Substitutions in a nanobody designed against an invasion associated locus B family protein

Target, an invasion associated locus B family protein from Hyphomicrobiales: MRMRKIVYAGLAATVIGVLSLQTAASAAEMFDSGGTWNAACDSAMTCRLTTSEMPADDGGLAIPAFVKADKPHAPVMMVLPTITGMETLNRDGVFTIAVDGHDIVSIAVKDLKKDDAEGGYVTRDQAIVQPVLAAARVGRDEIMVSYLGPDTQEVATADLTGLHASLDWLSEQQQPGSGS

Starting nanobody, numbered sequentially along the chain: QVQLVESGGGLVQAGDSLRLSCAASGRTRSIYLMAWFRQAPGKEREFVAAIALYGGGTYYADSVRGRFTISKDNAKNTVNLRMNSLKSEDTAIYYCAAVGSSRFRPTPPEEEIDYWGQGTQVTVSS

This is the structural model for those sequences.
Amino acid sequence: MRMRKIVYAGLAATVIGVLSLQTAASAAEMFDSGGTWNAACDSAMTCRLTTSEMPADDGGLAIPAFVKADKPHAPVMMVLPTITGMETLNRDGVFTIAVDGHDIVSIAVKDLKKDDAEGGYVTRDQAIVQPVLAAARVGRDEIMVSYLGPDTQEVATADLTGLHASLDWLSEQQQPGSGS
Amino acid sequence: QVQLVESGGGLVQAGDSLRLSCAASGRTRSIYLMAWFRQAPGKEREFVAAIALYGGGTYYADSVRGRFTISKDNAKNTVNLRMNSLKSEDTAIYYCAAVGSSRFRPTPPEEEIDYWGQGTQVTVSS
């Protein structure tokens, strides 16, 4: 199957708030895996691992994104977008991330930081982020995110195609002396 | 296509405990909530308990709260209902149910159930 590079010309439908990130679709490096997961780095070499999967038609929960600054040991940030139509989620609501049908982590909204620039909630807690990435690397089928709140219960899924290749590409972009 | 098969029903005495199981097969990753409903003779089918398959949130009808426990076994795609301190009014056909919508109510009305089991009889004698 032939892979095409996805050209992000401002109107590209990325999962990470396409319109709010139009200015970030600049002269950065982009990696089209040909699968659901893809990667890009901006001119400052802040790199993002994202999915092309969209929420259900009625709006809803989006699959997490992962962001890493260009520093050797910068913590990876996981971004949990807000639900469409809800600027602020209930503090007692709980996100759960599962891989291949197995729950990996759960985290309450009150333990996340709201980040308007990212369009959602974020965490750099590596006790949360790294188990998710590790499970996704060895996963075969899909990643799921659920939100269980007092007033809204939603689940979103994405397959894992392209995730390994995107992570490998990202690691090459930020290595000292990259160019293998 | 999801199939639900209940087991564990039977005749017990008041005050006894009983464990029902529901095994899901087929496209089990396309369901997000599993629940138990029951129908007593001459009554409408009513919600008993539910579990969110991701995150494990549990929900109970007031009539069973504190006596019944719903749980899941991820390795077997199985949901269990442990029923303690059974009463004669718990006598009913118990149905396993599943929701395939990614947006769901914690105590869905039966009209929002996408998959049903065949039911298993529980009879509580005094």

Nothing was measured at the bench; all structures and effects on binding are computed predictions.

Step 1 puts isoleucine in place of Ser102, asparagine in place of Arg103 and tyrosine in place of Phe104, all in the binder's CDR3. Predicted binding is weaker than for the starting design, which remains the incumbent. Ser102 pairs its backbone with the target's Val155, Arg103 forms salt bridges to the target's Asp58 and Glu154, and Phe104 rests against its Gln153. The variant cannot be placed reliably, so its own contacts are unknown.

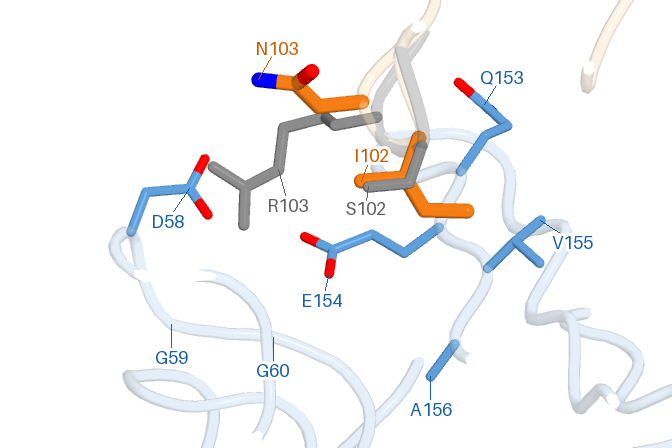
Isoleucine in place of Ser102 and asparagine in place of Arg103, overlaid on the earlier pose near target Asp58, Glu154 and Val155, with old side chains gray, new ones orange and target residues blue. Each close-up shows one of several predicted models, with close polar atoms joined by dashes; the discussion ignores those that don't recur across predictions.

Step 2, with tyrosine in place of Arg29 in CDR1 and proline in place of Gly55 in CDR2, is inferior by the score. Arg29 hydrogen-bonds to the backbone of target Asp100 and pairs with the charge of target Asp141, while the Gly55 backbone bonds to target Asp103. Tyrosine lacks the charge and proline lacks an amide hydrogen; either could matter, but no dependable pose emerges.

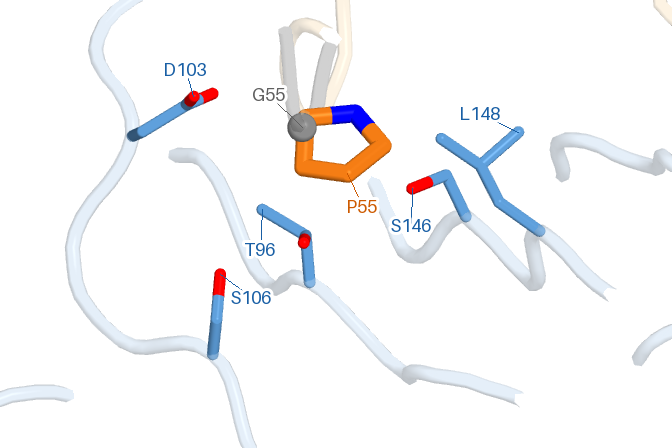
Proline in place of Gly55, overlaid on the earlier pose near target Thr96 and Asp103.

Step 3 introduces histidine in place of Gly55 and glycine in place of Arg103, for a predicted loss. It adds bulk beside the target's Asp103 and removes the side chain that pairs with Asp58 and Glu154. The binding mode is again uncertain, and the two effects cannot be separated.

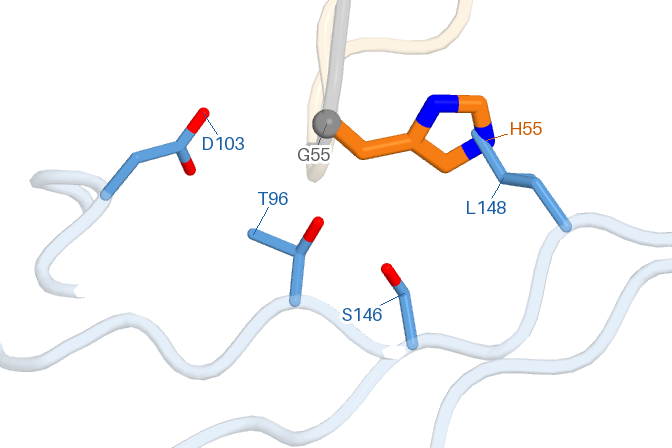
Histidine in place of Gly55, overlaid on the earlier pose near target Thr96 and Asp103.

Step 4 combines lysine in place of Ser102, leucine in place of Pro106 and valine in place of Thr107, all in CDR3. It is predicted to bind far more tightly and becomes the incumbent. Pro106 only grazes target Gln153, whereas leucine lies against target Leu148, Asp151 and Thr152 and makes a backbone hydrogen bond with Asp151. Lys102 keeps the pairing with target Val155 and adds a hydrogen bond to Thr157. Position 107 stays clear of the target. Elsewhere, binder Tyr54 gains a backbone hydrogen bond to Gln153, and binder Ala52 loses touch with Leu148. The wider CDR3 footprint plausibly explains the gain, though no single substitution can be credited.

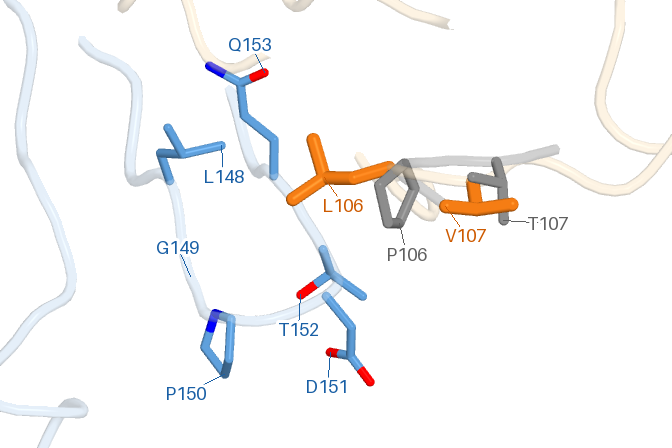
Leucine in place of Pro106 and valine in place of Thr107, with target Leu148, Asp151, Thr152 and Gln153.

Step 5 has serine in place of Arg29 and proline in place of Arg105, and is predicted to bind more weakly. Serine keeps none of the arginine's contacts with target Asp100 and Asp141. Position 105 merely brushes target Asp151 and Thr152 before and after, and binder Leu106 picks up contact with Gln153. The lost CDR1 anchor seems the likelier cause.

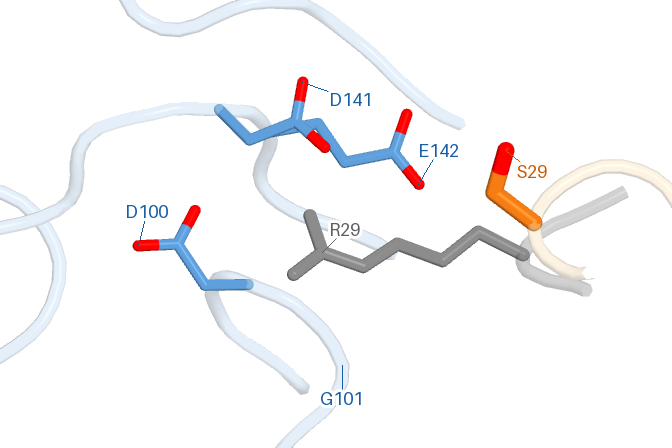
Serine in place of Arg29, with target Asp100 and Asp141.

Step 6, aspartate in place of Tyr54 in CDR2, brings a predicted loss. The tyrosine covers the target's Ala98, Gly101 and Met144. Aspartate gives up that packing and sits near the like charge of target Glu142 in a different pose, suggesting that a small acidic group suits this patch poorly.

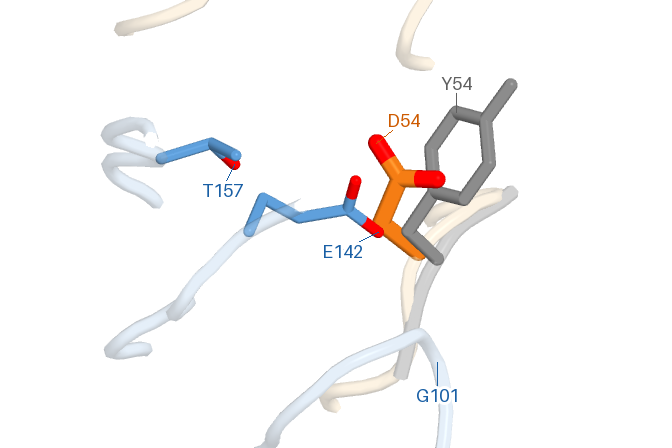
Aspartate in place of Tyr54, with the old binder overlaid on the new pose near target Gly101 and Glu142.

With isoleucine in place of Arg103, step 7 is inferior to the incumbent by the score. Isoleucine touches the target's Gly59 and Glu154 but cannot form arginine's salt bridge with Glu154. Nonpolar contact apparently does not make up for the charge.

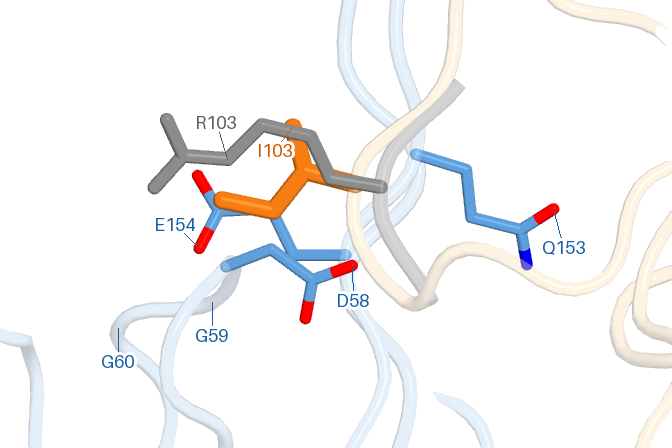
Isoleucine in place of Arg103, with target Gly59 and Glu154.

Step 8 tries asparagine in place of Arg103, and predicted binding is weaker. Asparagine still lies against target Glu154, without the salt bridge, so a neutral polar group also seems insufficient.

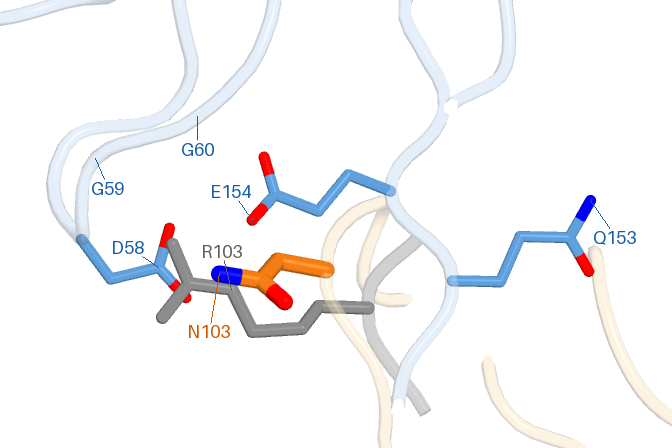
Asparagine in place of Arg103, with target Asp58 and Glu154.

Step 9, isoleucine in place of Tyr59 in CDR2, is predicted to bind more weakly. Tyrosine has only glancing contact with target Leu148, and isoleucine has no consistent contact. So small a difference does not readily explain the result.

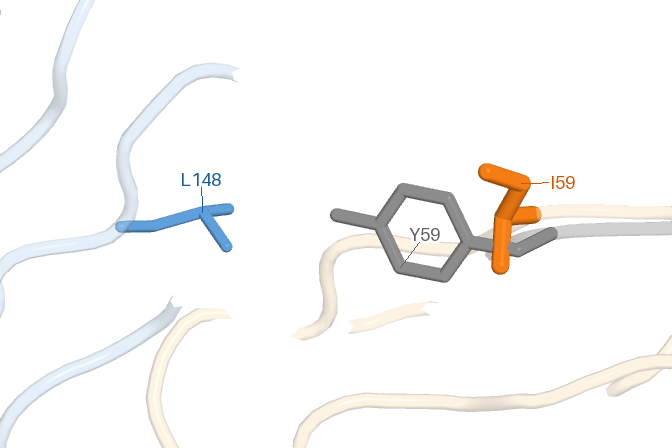
Isoleucine in place of Tyr59, with target Leu148.

Step 10 puts leucine in place of Tyr54, tyrosine in place of Gly55 and leucine in place of Tyr59, giving a predicted loss. The pose shifts. Leu54 only skims the target's Gly101, Glu142 and Thr157, while Tyr55 takes over contact with Met144 and Leu59 meets Gln153. Binder Lys102 moves its backbone pairing from Val155 to Thr157 and gains a salt bridge with target Glu53. Meanwhile binder Arg29 loses its bridge to Asp141, and binder Tyr32 leaves Val155. The new contacts appear not to repay those displaced.

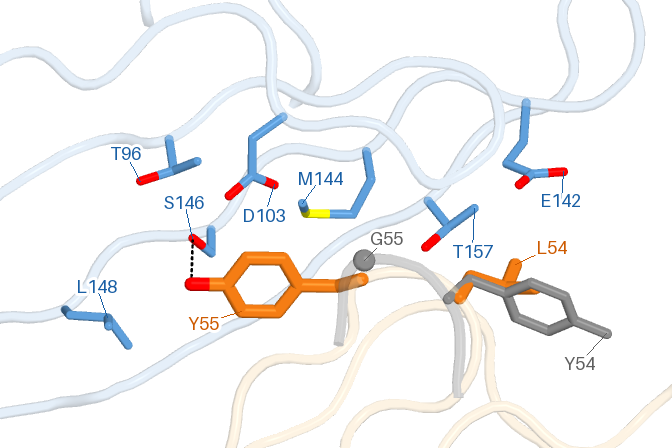
Leucine in place of Tyr54 and tyrosine in place of Gly55, with the old binder overlaid on the new pose near target Glu142, Met144 and Thr157.

Step 11, isoleucine in place of Phe104, is superior by the score and is carried forward. Both residues rest on target Gln153 and hydrogen-bond with it backbone to backbone. Binder Ala52 regains contact with target Leu148, and binder Tyr32 gains a backbone hydrogen bond to Gln153 as Tyr54 loses one. Removing the ring may let the loops settle closer, although the contacts at position 104 do not themselves explain the gain.

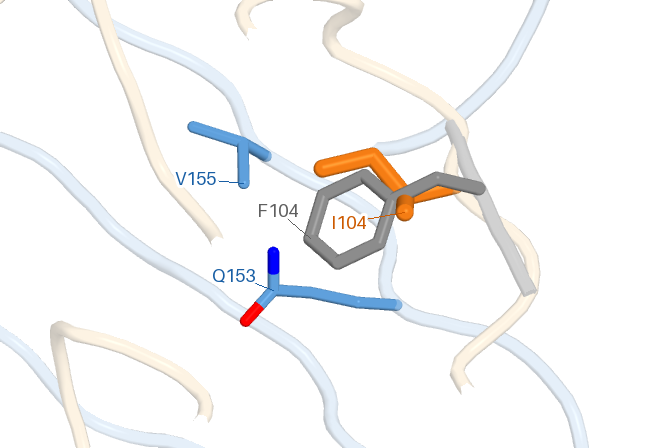
Isoleucine in place of Phe104, with target Gln153 and Val155.

Step 12 pairs leucine in place of Ala52 in CDR2 with serine in place of Val99 in CDR3. Predicted binding is stronger, making this the incumbent. Leucine keeps alanine's contact with target Leu148 and extends to Gln153, while binder Tyr32 loses its bond to Gln153. Neither residue at position 99 engages the target. Fuller packing at position 52 is a plausible cause, but an indirect effect of the serine cannot be excluded.

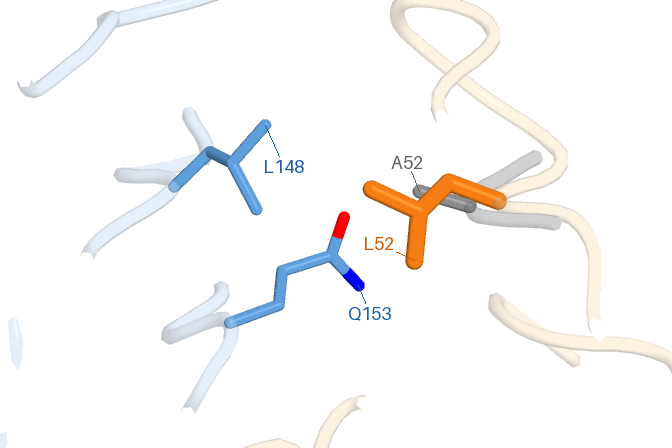
Leucine in place of Ala52, with target Leu148 and Gln153.

Step 13 makes one substitution, serine in place of Arg29, and the predicted loss is large. The contact with target Asp100 and the salt bridge to Asp141 give way to a faint touch on Glu142. With nothing else changed, the result suggests that these acidic loops favor a long, positive side chain.

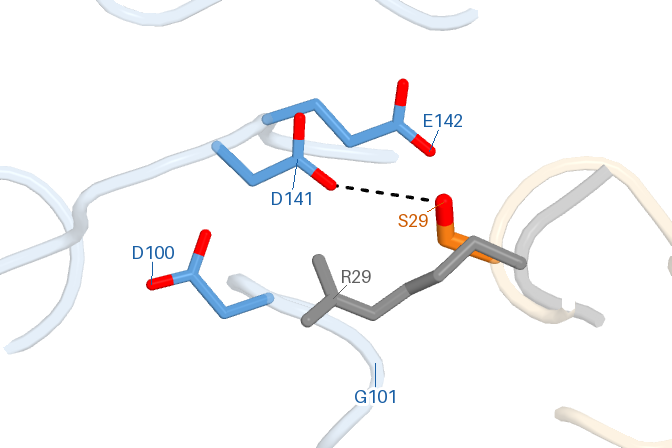
Serine in place of Arg29, with target Asp100, Asp141 and Glu142.

Step 14, with lysine in place of Arg29, asparagine in place of Tyr54 and glycine in place of Lys102, is far inferior by the score. It disturbs the binder's hold on target Asp141, its ring over Ala98, Gly101 and Met144, and its pairing with Val155 all at once. No trustworthy pose results, and whether lysine alone could serve at position 29 remains open.

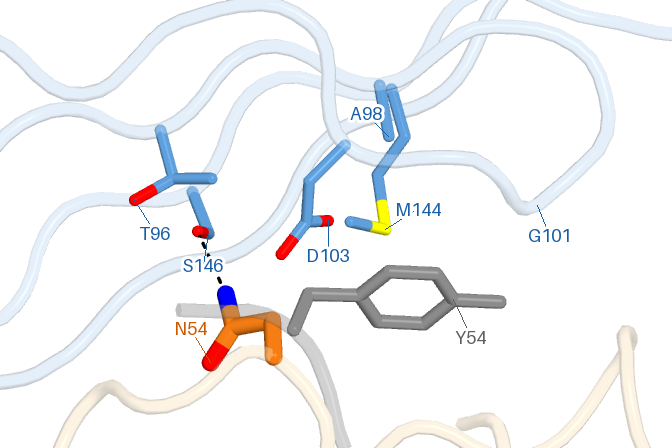
Asparagine in place of Tyr54, with target Ala98, Gly101 and Met144.

Step 15, glycine in place of Arg103, is predicted to bind far more weakly. Glycine loses both the salt bridge and the packing with target Glu154, only brushing it and Gln153. Added loop flexibility may compound the loss.

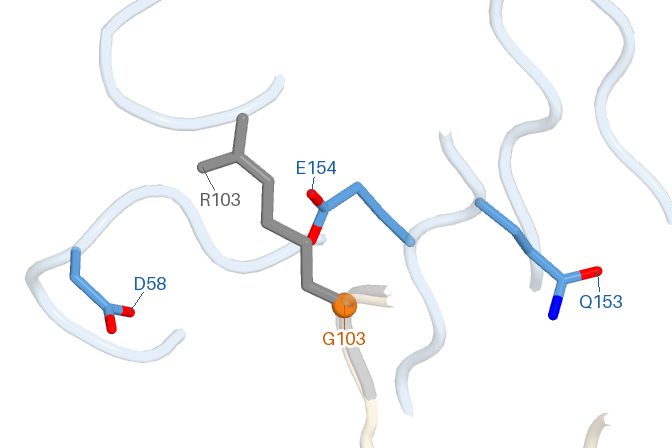
Glycine in place of Arg103, with target Gln153 and Glu154.

Step 16 puts alanine in place of Tyr32 in CDR1, and predicted binding is much weaker. The tyrosine lies across the target's Val155 and Thr157, and without it the complex cannot be modelled with confidence. The ring probably helps seat the binder on this strand.

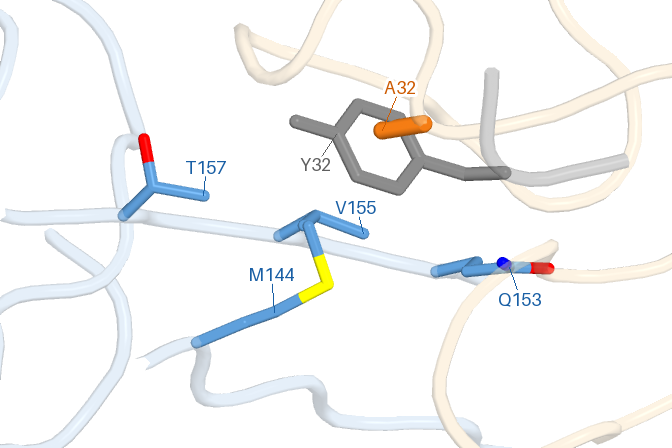
Alanine in place of Tyr32, with target Val155 and Thr157.

Step 17, lysine in place of Arg103, leaves predicted binding about the same, and arginine is retained. Lysine preserves both the packing and the salt bridge with target Glu154. Set beside isoleucine, asparagine and glycine, it points to positive charge as the feature that matters here.

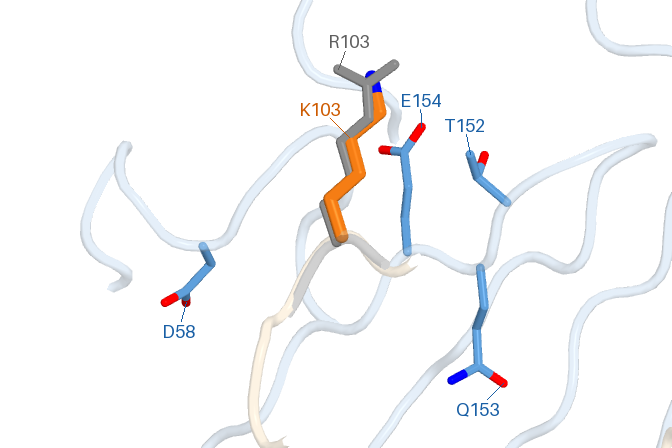
Lysine in place of Arg103, with target Asp58 and Glu154.

Step 18, with threonine in place of Leu52 and serine in place of Ile104, is level with the incumbent by the score and is not adopted. Threonine keeps contact with target Gln153 but not Leu148, and serine preserves the backbone bond to Gln153. Binder Arg29 gains contact with target Gly101, binder Leu106 reaches Gln153, and binder Tyr32 regains its backbone bond there. These additions may offset the smaller side chains.

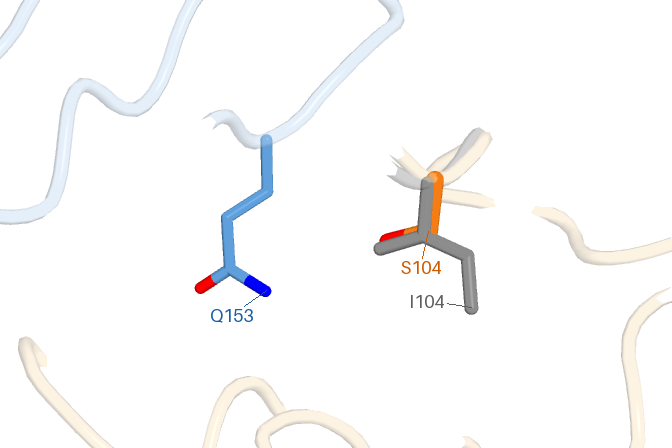
Serine in place of Ile104, with target Gln153.

The best design overall comes from step 12 and carries Leu52, Ser99, Lys102, Ile104, Leu106 and Val107. Its interface is modelled with confidence, and it is predicted to bind far more tightly than the starting nanobody.

Final sequence: QVQLVESGGGLVQAGDSLRLSCAASGRTRSIYLMAWFRQAPGKEREFVAAILLYGGGTYYADSVRGRFTISKDNAKNTVNLRMNSLKSEDTAIYYCAASGSKRIRLVPPEEEIDYWGQGTQVTVSS

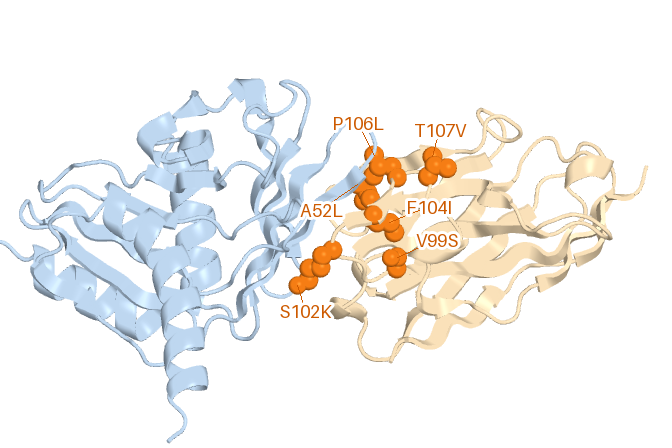
The whole final complex, with the target pale blue, the binder pale orange and side chains that differ from the start as orange spheres.

The predictions favor a binder whose CDR3 runs along the target from Asp151 to Val155, with backbone hydrogen bonds from positions 102, 104 and 106. Lysine at 102 and leucine at 106 belong to the largest predicted gain, though they arrived together with Val107. Position 104 prefers isoleucine to phenylalanine and tolerates serine when paired with Thr52. Positive charges are favored opposite the target's acids: arginine at binder position 29 for Asp141, and arginine or lysine at 103 for Glu154. Tyrosine is favored at binder position 32, over target Val155 and Thr157, and at 54, over Ala98, Gly101 and Met144. Leucine at 52 fits against target Leu148 and Gln153 but appears replaceable. The predictions argue against neutral residues at 29 and 103, shrinking Tyr32, an acid at 54 and isoleucine at 59. Gly55, whose backbone bonds to target Asp103, is also best kept, although its replacements were only tried alongside other substitutions.